# Reshaping a nanobody against the bacterial GTP-binding protein Era

The target was Era, with this sequence: MTDARIPISIWIDAHLRRLNEIGRGYYILNKGAFAAGTVLVKINLLDGFSHILTQIRDMDGNLGWMNATKEERVAESDADAYIRRAVDRDPDIWVIEVEDREGINPFEGKLIL

The starting binder was a nanobody: EVQLVESGGGLVQPGRSLTLSCAASGFTVRNYAMGWYRQAPGKQRELVAAILDDVTYDADSVKGRFTISRDNAKNSIYLQMNSLRPEDTALYYCARWPGAGTGEEGVWGQGTQVTVSS

The two are predicted to dock like this:
Amino acid sequence: MTDARIPISIWIDAHLRRLNEIGRGYYILNKGAFAAGTVLVKINLLDGFSHILTQIRDMDGNLGWMNATKEERVAESDADAYIRRAVDRDPDIWVIEVEDREGINPFEGKLIL
Amino acid sequence: EVQLVESGGGLVQPGRSLTLSCAASGFTVRNYAMGWYRQAPGKQRELVAAILDDVTYDADSVKGRFTISRDNAKNSIYLQMNSLRPEDTALYYCARWPGAGTGEEGVWGQGTQVTVSS
Repeated sequence: MTDARIPISIWIDAHLRRLNEIGRGYYILNKGAFAAGTVLVKINLLDGFSHILTQIRDMDGNLGWMNATKEERVAESDADAYIRRAVDRDPDIWVIEVEDREGINPFEGKLIL
Repeated sequence: EVQLVESGGGLVQPGRSLTLSCAASGFTVRNYAMGWYRQAPGKQRELVAAILDDVTYDADSVKGRFTISRDNAKNSIYLQMNSLRPEDTALYYCARWPGAGTGEEGVWGQGTQVTVSS
């Protein structure tokens, strides 16, 4: 159940509110465009490594995720460098860091790639 | 206007190789997720390989045999197909996945036929 017509900022806010309710840490590393920005999620594994996922839509328009880096586990310095380059290329993207020792992506959507 | 033009298909014997090309115009391939799909007669179209930034995906059925790549200077993506098998016979499509913005819907190419037969 994904409403692709709601502004992305509102969709993000709904998910972040749920994270607050269950006590899960997050940080907004870049605020993107209100309506149409894409989302990049850094999942901080709390062991010096992270997963980086980027939001994509499949050819049917369904929202989902793909690994943004060749290695699934990336060191924090490499993750931060990737994020800096991504924001430099497109400052309209949203970048959200979430903390999860098990690597679970709290945002709706399946891992497509 | 946004266009994708595939080329490189043909008839080859099992065990041989082919390289498919997809030339894009009207957008920059670097900025989108791009992929190769295939559709055999009577079957659903399936994703074969995809690329975004420097990350690639290969379907299990072609893992180790097919490699997607991107040439930003030529605004093109490629599919290197090695160790071809008869079951790889299909119409192969280049695709640009949707972008985030309005009017950035997915785009399909016309397809190029690959036939693997003795």

The site centred on Era's strand residues Thr54 to Asp58, Met66 and Asn67, together with loop residues including Thr38, Met59, Ala68 to Lys70, Glu72, Ile112 and Leu113. In the starting model, the nanobody's Tyr37, Ala95, Trp97, Pro98 and Trp108 gathered around Era's Met59, while its CDR2 loop lay against Era's Met66, Ala68, Thr69 and Leu113. Numbering runs sequentially along each chain, without an antibody scheme.

Every structure here was predicted, and every verdict on binding was computed from those structures rather than measured. Each candidate was built on the best design so far, called the reference, and compared with it. Target residues are marked as Era's, and all others belong to the nanobody.

## Val107Gly

The modelled interface deteriorated with Val107Gly, so the starting design remained the reference. Val107, in CDR3, had only grazed Era's Met59, yet the glycine candidate could not be placed reliably on the target. So faint a contact hardly explained the loss, though glycine may have loosened the loop.

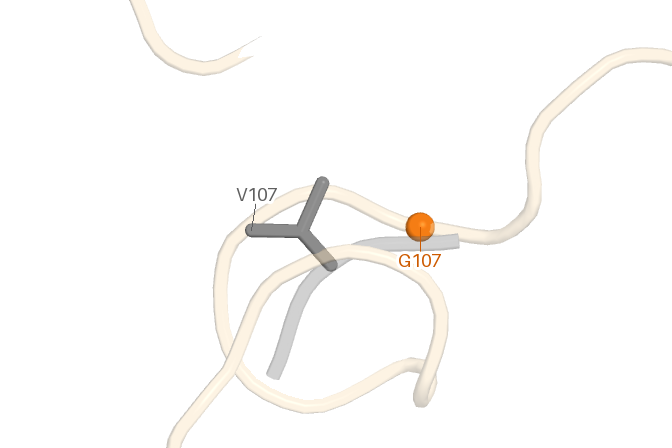
Val107Gly is laid onto the earlier pose, with the old side chain gray and the new residue orange, and with no Era residue (blue in close-ups) near enough to draw. These views use one predicted model apiece and draw its polar contacts as dashes; the description keeps to bonds found in a majority of the models.

## Tyr57Arg and Gly99Pro

Together, Tyr57Arg and Gly99Pro improved the modelled interface, and both were carried forward. In CDR2, Tyr57 had rested against Era's Leu113; arginine kept that contact and also reached Era's Asn67. Position 99 in CDR3 made no consistent contact before or after, although proline may have stiffened the loop.

Elsewhere, Leu47 met Era's Leu113 and Val55 left Era's Met66. Era's Arg89 lost both its salt bridge with Asp53 and its unfavorable closeness to the similarly charged Arg30. Neither substitution could be credited alone.

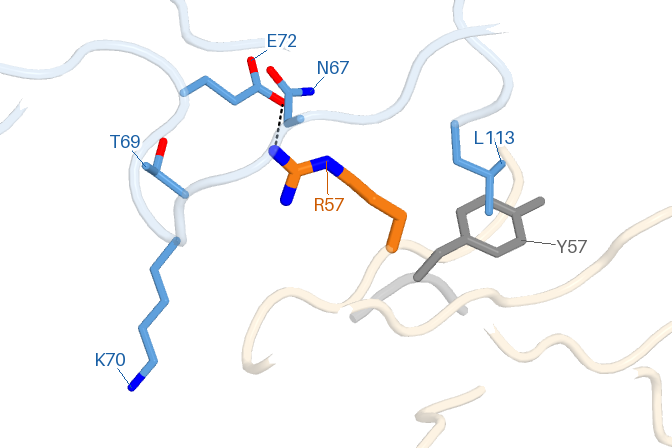
Tyr57Arg is shown with Era's Asn67, Thr69, Lys70, Glu72 and Leu113.

## Arg57Asn

Arg57Asn left the modelled interface about level, and the reference kept arginine. The shorter, neutral asparagine still lay against Era's Leu113 but no longer reached Era's Asn67. Apparently neither that extra contact nor a positive charge was essential here.

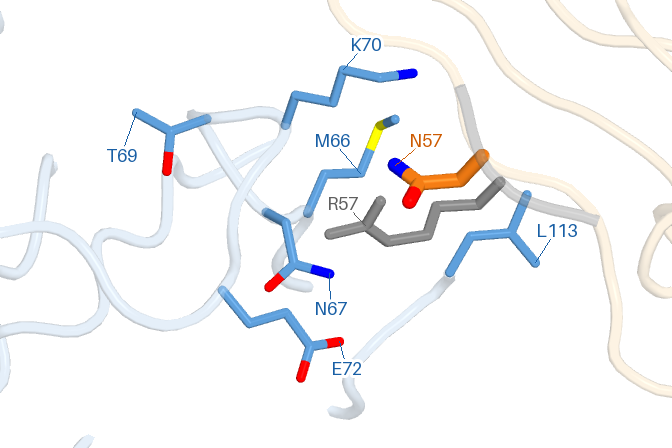
Arg57Asn appears beside Era's Met66, Asn67, Glu72 and Leu113.

## Asp54Arg

The Asp54Arg candidate was expected to bind about as well as the reference and was set aside. Asp54, in CDR2, had only brushed Era's Lys70, whereas arginine came near Era's Arg89. Like charges repel, but a flexible side chain at the rim of an interface may pay little for the encounter.

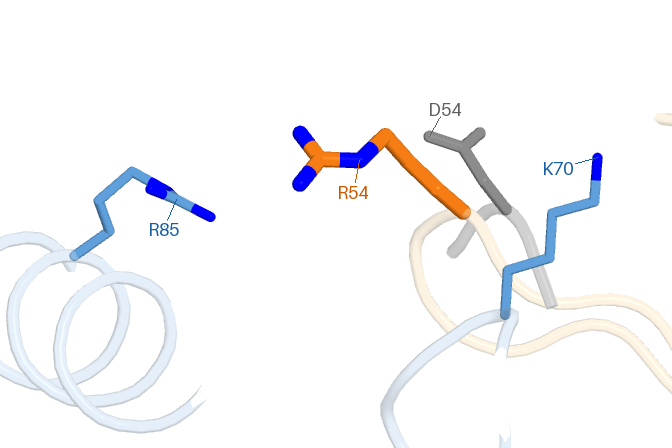
Asp54Arg is drawn with Era's Lys70 and Arg85.

## Val55Ile and Ala100Gly

Combining Val55Ile with Ala100Gly gave what was expected to be a weaker binder, and neither was kept. Val55 had sat against Era's Ala68, Thr69 and Lys70, and Ala100 in CDR3 against Era's Thr38 and Gln55. The candidate's position was too uncertain to read new contacts. Extra bulk at 55, or a lost methyl group and freer backbone at 100, could have been responsible.

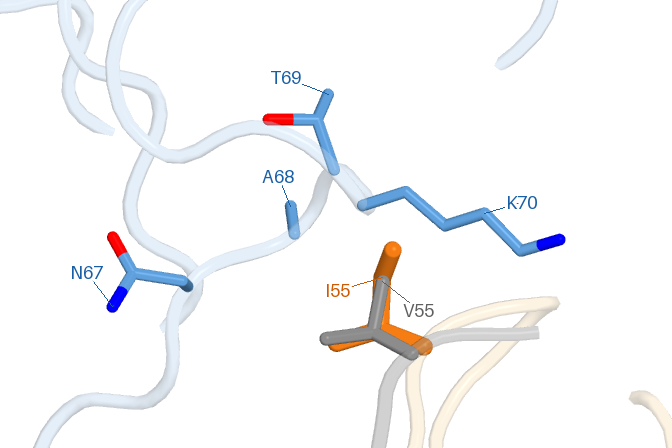
Val55Ile is shown beside Era's Asn67, Ala68, Thr69 and Lys70.

## Asp54Ser and Arg57Lys

With Asp54Ser and Arg57Lys, the modelled interface held steady, and the reference stood. Serine skimmed Era's Lys70 just as aspartate had. Lys57 preserved the contacts with Era's Asn67 and Leu113, adding a hydrogen bond to the former and a salt bridge with Era's Glu72. These brought no net gain, perhaps because exposed polar groups already interact well with water.

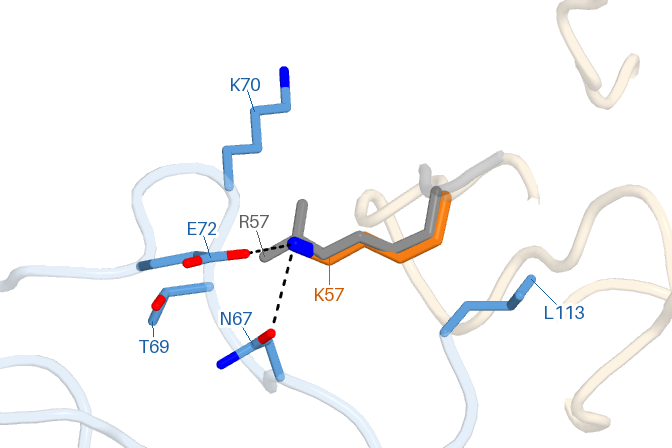
Arg57Lys appears among Era's Asn67, Thr69, Lys70, Glu72 and Leu113.

## Val55Met and Pro98Trp

Val55Met and Pro98Trp made the modelled interface deteriorate and were dropped. In the reference, Val55 lay along Era's Ala68 to Lys70, and Pro98 in CDR3 fitted against Era's Arg57, Asp58 and Met59. No dependable binding arrangement emerged for the candidate. Both substitutions enlarged compact side chains, so crowding at either position was plausible, as was a loss of proline's rigidity.

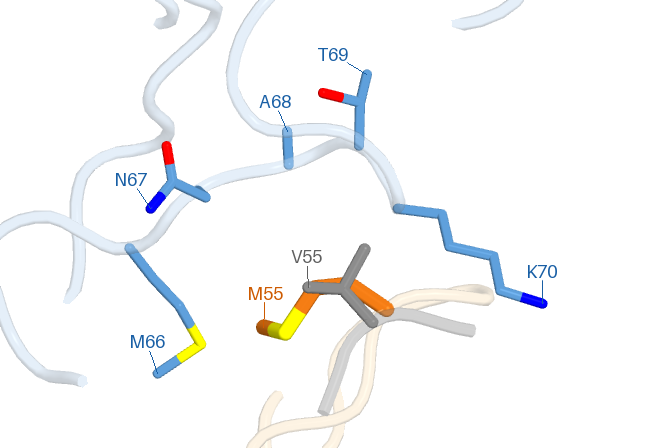
Val55Met is drawn with Era's Met66 through Lys70.

## Asp53Asn and Val55Ile

Pairing Asp53Asn with Val55Ile made little difference to predicted binding, so the reference stayed. Position 53 in CDR2 traded a faint contact with Era's Tyr82 for one with Era's Arg89. Ile55 held on to Era's Ala68 and Thr69 but lost Era's Lys70. Its tolerance here cast suspicion on Ala100Gly in the earlier pair, though that substitution was never tested alone.

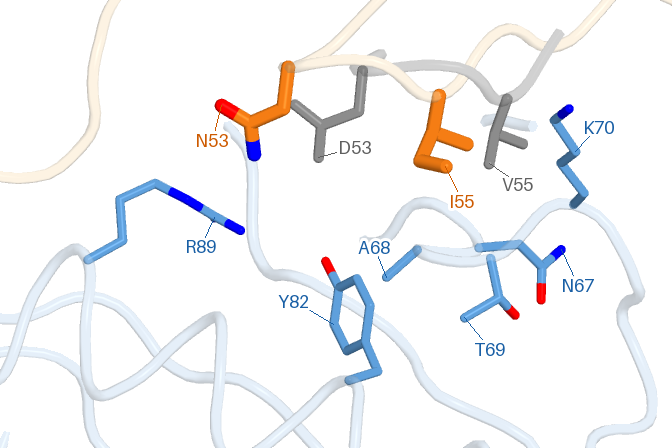
Val55Ile and Asp53Asn are shown with Era's Asn67 through Lys70, Tyr82 and Arg89.

## Arg96Val and Trp97Gln

The candidate carrying Arg96Val and Trp97Gln was expected to be a far weaker binder and was discarded. Within CDR3, Trp97 had spread across Era's Ile56, Met59 and Ile112, while Arg96 scarcely reached Era's Met59. Afterwards, the nanobody had no trustworthy placement. A smaller, polar glutamine would probably cover that hydrophobic patch poorly, but losing the arginine could also have mattered.

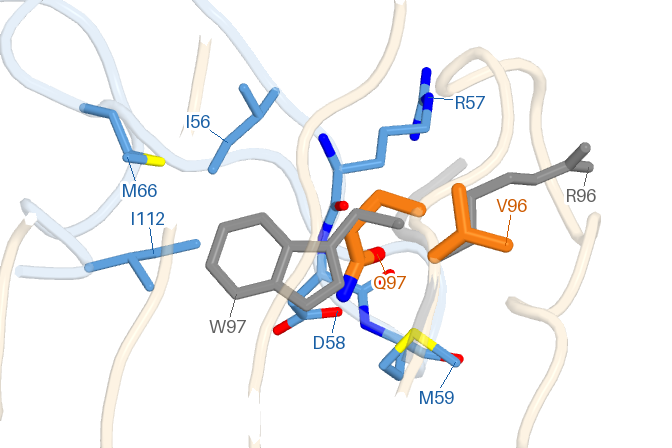
Trp97Gln and Arg96Val are laid onto the earlier pose beside Era's Ile56 through Met59, Met66 and Ile112.

## Ala50Ile

Ala50Ile improved the modelled interface greatly, and this candidate became the reference. The small CDR2 alanine had been almost out of reach of Era's Met66 and Leu113; isoleucine settled against the methionine. Val55 also regained Era's Met66, and Trp97 added contacts with Era's Arg57 and Asp58. The larger hydrophobic side chain probably filled a gap and helped seat both loops.

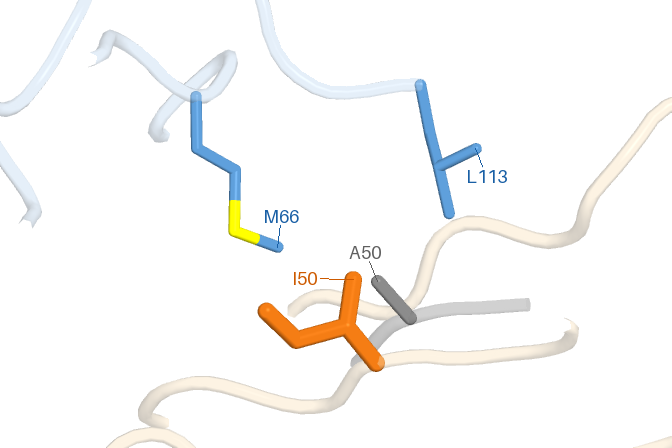
Ala50Ile appears with Era's Met66 and Leu113.

## Val55Asn and Asp58Leu

A weaker binder was predicted for Val55Asn with Asp58Leu, and both CDR2 substitutions were left behind. Asn55 retained valine's contacts with Era's Met66, Ala68 and Thr69 and even formed a hydrogen bond to the backbone of Era's Asn67. Position 58 only grazed Era's Leu113 in either form. Partly burying a polar amide may have cost more than the bond repaid, but an effect of the leucine could not be excluded.

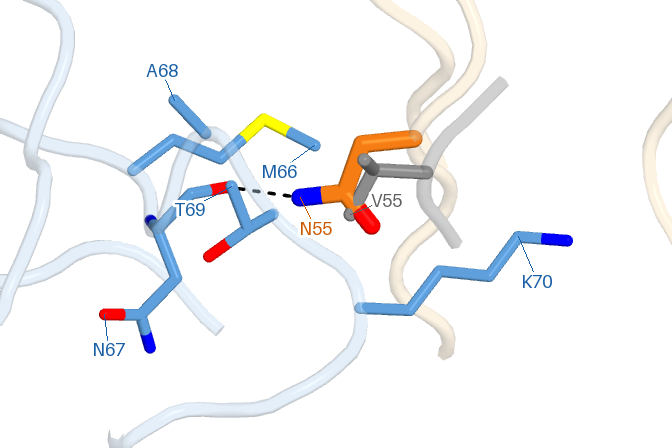
Val55Asn is shown alongside Era's Met66 through Lys70.

## Arg96Thr and Ala100Pro

The modelled interface deteriorated sharply with Arg96Thr and Ala100Pro, leaving the reference unchanged. Arg96 had made marginal contact with Era's Met59, and Ala100 had rested on Era's Thr38 and Gln55. The new complex was too uncertain to interpret. Either substitution might have distorted CDR3, since threonine branches close to the backbone and proline restricts it.

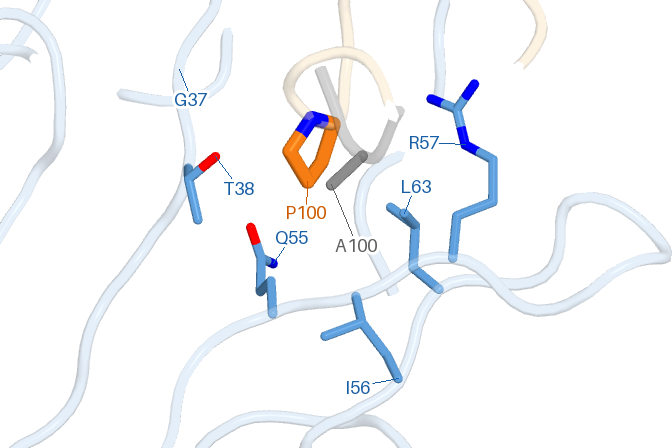
Ala100Pro is drawn with Era's Gly37, Thr38, Gln55, Ile56, Arg57 and Leu63.

## Arg96Asn

On its own, Arg96Asn was expected to give a much weaker binder, so arginine stayed. The candidate found no reliable position on Era, a result that arginine's slight contact with Era's Met59 did not explain. One possibility was that Arg96 supported the shape of CDR3, holding Trp97 and Pro98 toward the target.

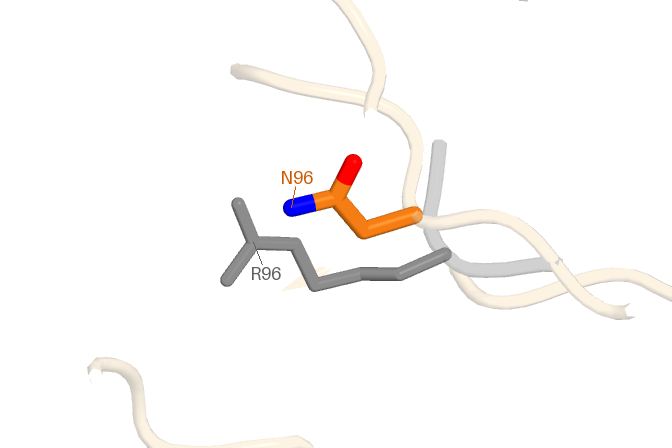
Arg96Asn is shown with no Era residue close enough to draw.

## Ala100Tyr

The modelled interface neither improved nor deteriorated appreciably with Ala100Tyr, which was not adopted. Tyrosine maintained alanine's contacts with Era's Thr38 and Gln55 and extended to Era's Gly37. There appeared to be room for an aromatic ring here, but little to gain from it.

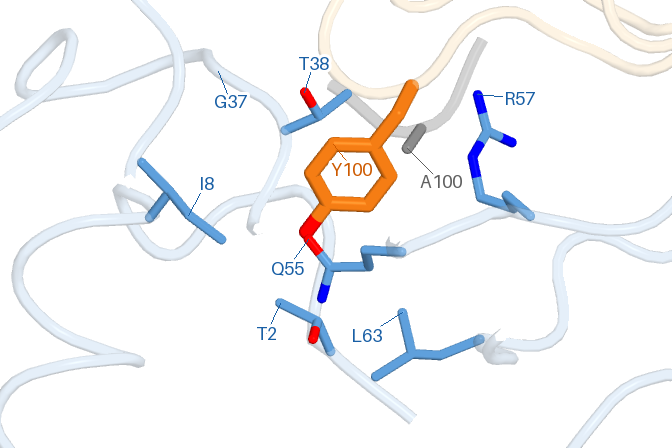
Ala100Tyr appears among Era residues including Gly37, Thr38, Gln55, Arg57 and Leu63.

## Arg96Trp

Arg96Trp caused a large deterioration in the modelled interface and was rejected. Once more, replacing a residue that hardly met Era's Met59 left the nanobody without a credible placement. Bulky tryptophan fared poorly, as small asparagine had, suggesting that arginine's charge or particular shape mattered more than size alone.

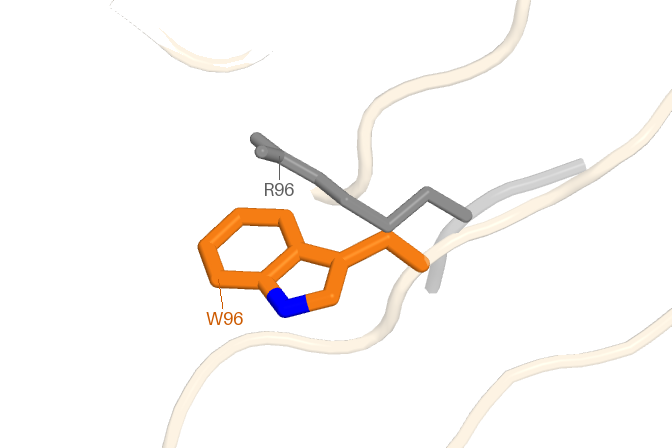
Arg96Trp is pictured with no Era residue near enough to include.

## Ala59Val

With Ala59Val, the nanobody was expected to be a weaker binder, and the reference kept alanine. This CDR2 residue had lightly touched Era's Leu113, whereas valine made no lasting target contact. Ile50 gained a contact with that same leucine. These small shifts offered no clear explanation for the result.

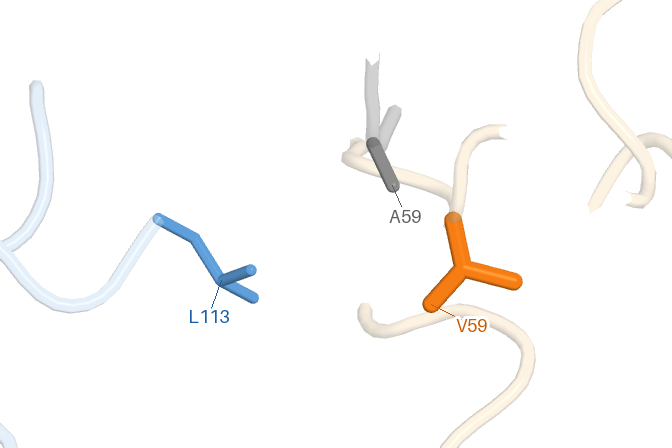
Ala59Val is shown with Era's Leu113.

## Asp58Glu

Predicted binding was essentially unchanged by Asp58Glu, and the reference stood. Both acidic side chains merely skimmed Era's Leu113, while Val55 lost its contact with Era's Ala68. Lengthening the side chain while keeping its charge seemed to bring no useful partner within reach.

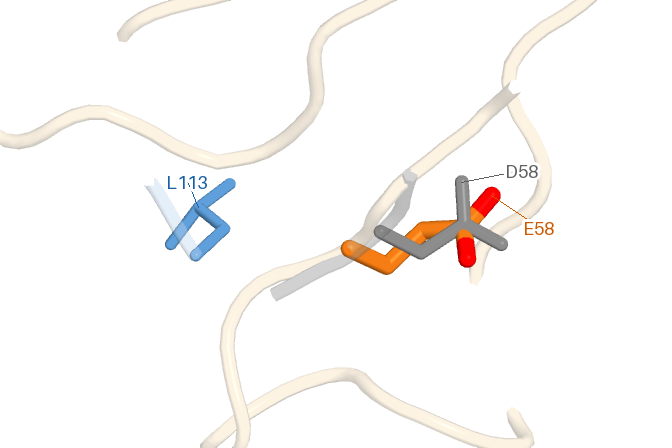
Asp58Glu is drawn beside Era's Leu113.

## Leu52Lys

Leu52Lys was expected to make a stronger binder and was carried into the reference. In CDR2, leucine had leaned on Era's Met66 alone; lysine kept that contact and reached Era's Thr54 and Ile56 as well. No salt bridge appeared, so the benefit probably came from lysine's long hydrocarbon stem lying across the strand residues.

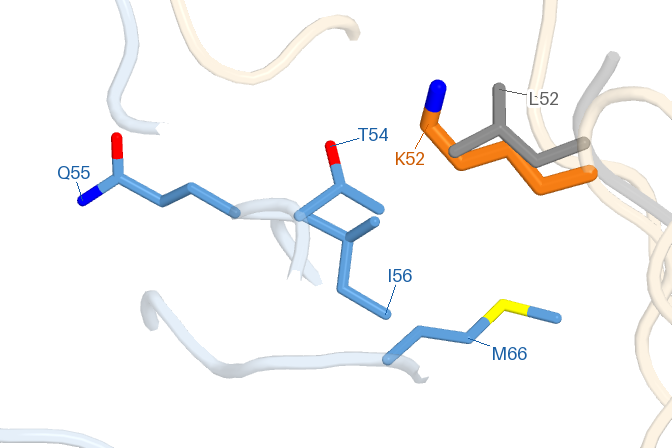
Leu52Lys appears with Era's Thr54, Gln55, Ile56 and Met66.

## Pro98Thr and Ala100Val

After Pro98Thr and Ala100Val, the modelled interface deteriorated, and neither was retained. Pro98 had nestled against Era's Arg57, Asp58 and Met59, but threonine only brushed the arginine. Pro99 also lost its backbone hydrogen bond to Era's Arg57. Val100 kept alanine's contacts with Era's Gln55 and Ile56 and added Era's Leu63. The lost contacts pointed toward position 98, although the pairing prevented a firm assignment.

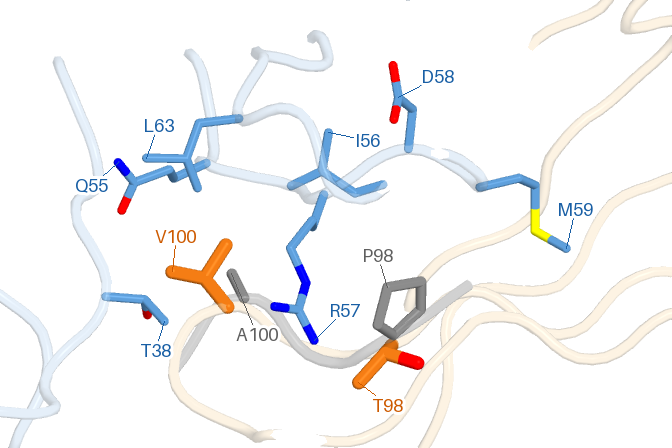
Ala100Val and Pro98Thr are shown with Era's Thr38, Gln55 through Met59 and Leu63.

## The resulting design: Ala50Ile, Leu52Lys, Tyr57Arg and Gly99Pro

The best design overall had this sequence: EVQLVESGGGLVQPGRSLTLSCAASGFTVRNYAMGWYRQAPGKQRELVAIIKDDVTRDADSVKGRFTISRDNAKNSIYLQMNSLRPEDTALYYCARWPPAGTGEEGVWGQGTQVTVSS

It was expected to be a far stronger binder than the starting nanobody, although its interface was predicted with only moderate confidence.

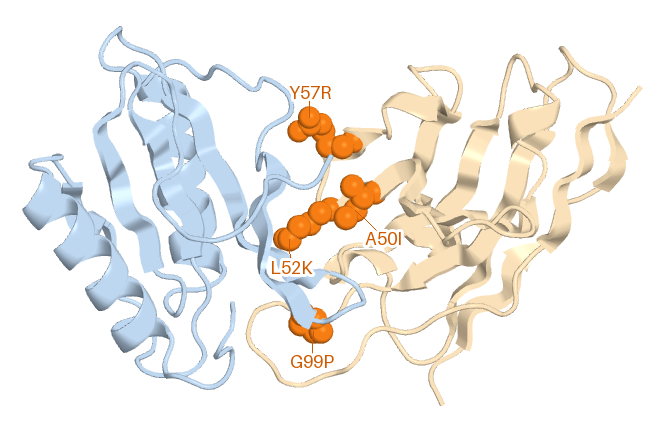
The whole final complex shows Era in pale blue and the nanobody in pale orange, with side chains that differ from the start as orange spheres.

## What Era wants from a binder

The predictions favored close packing around Era's Met59 and Met66. Tyr37, Ala95, Trp97, Pro98 and Trp108 surrounded the former, with the broad ring of Trp97 also covering Era's Ile56 and Ile112. At Era's Met66, they favored a branched hydrophobic isoleucine at 50, the clearest gain from a single substitution, and a long lysine at 52 that reached Era's Thr54 and Ile56. Valine suited position 55, and isoleucine appeared acceptable.

Around the edges, the models were more permissive. Position 57 accepted arginine, lysine or asparagine against Era's Leu113, position 54 tolerated different charges, and position 100 took alanine or tyrosine. Added polar bonds did not guarantee improvement.

The predictions also favored preserving the shape of CDR3, whose backbone at Pro99, Thr102 and Glu104 formed hydrogen bonds with Era's Arg57 in the final model. They argued against glycine at 107, valine at 59 and, on the evidence of paired substitutions only, replacing Trp97 or Pro98. Above all, they favored keeping Arg96: it had almost no contact with Era, yet every candidate without it was expected to bind far more weakly.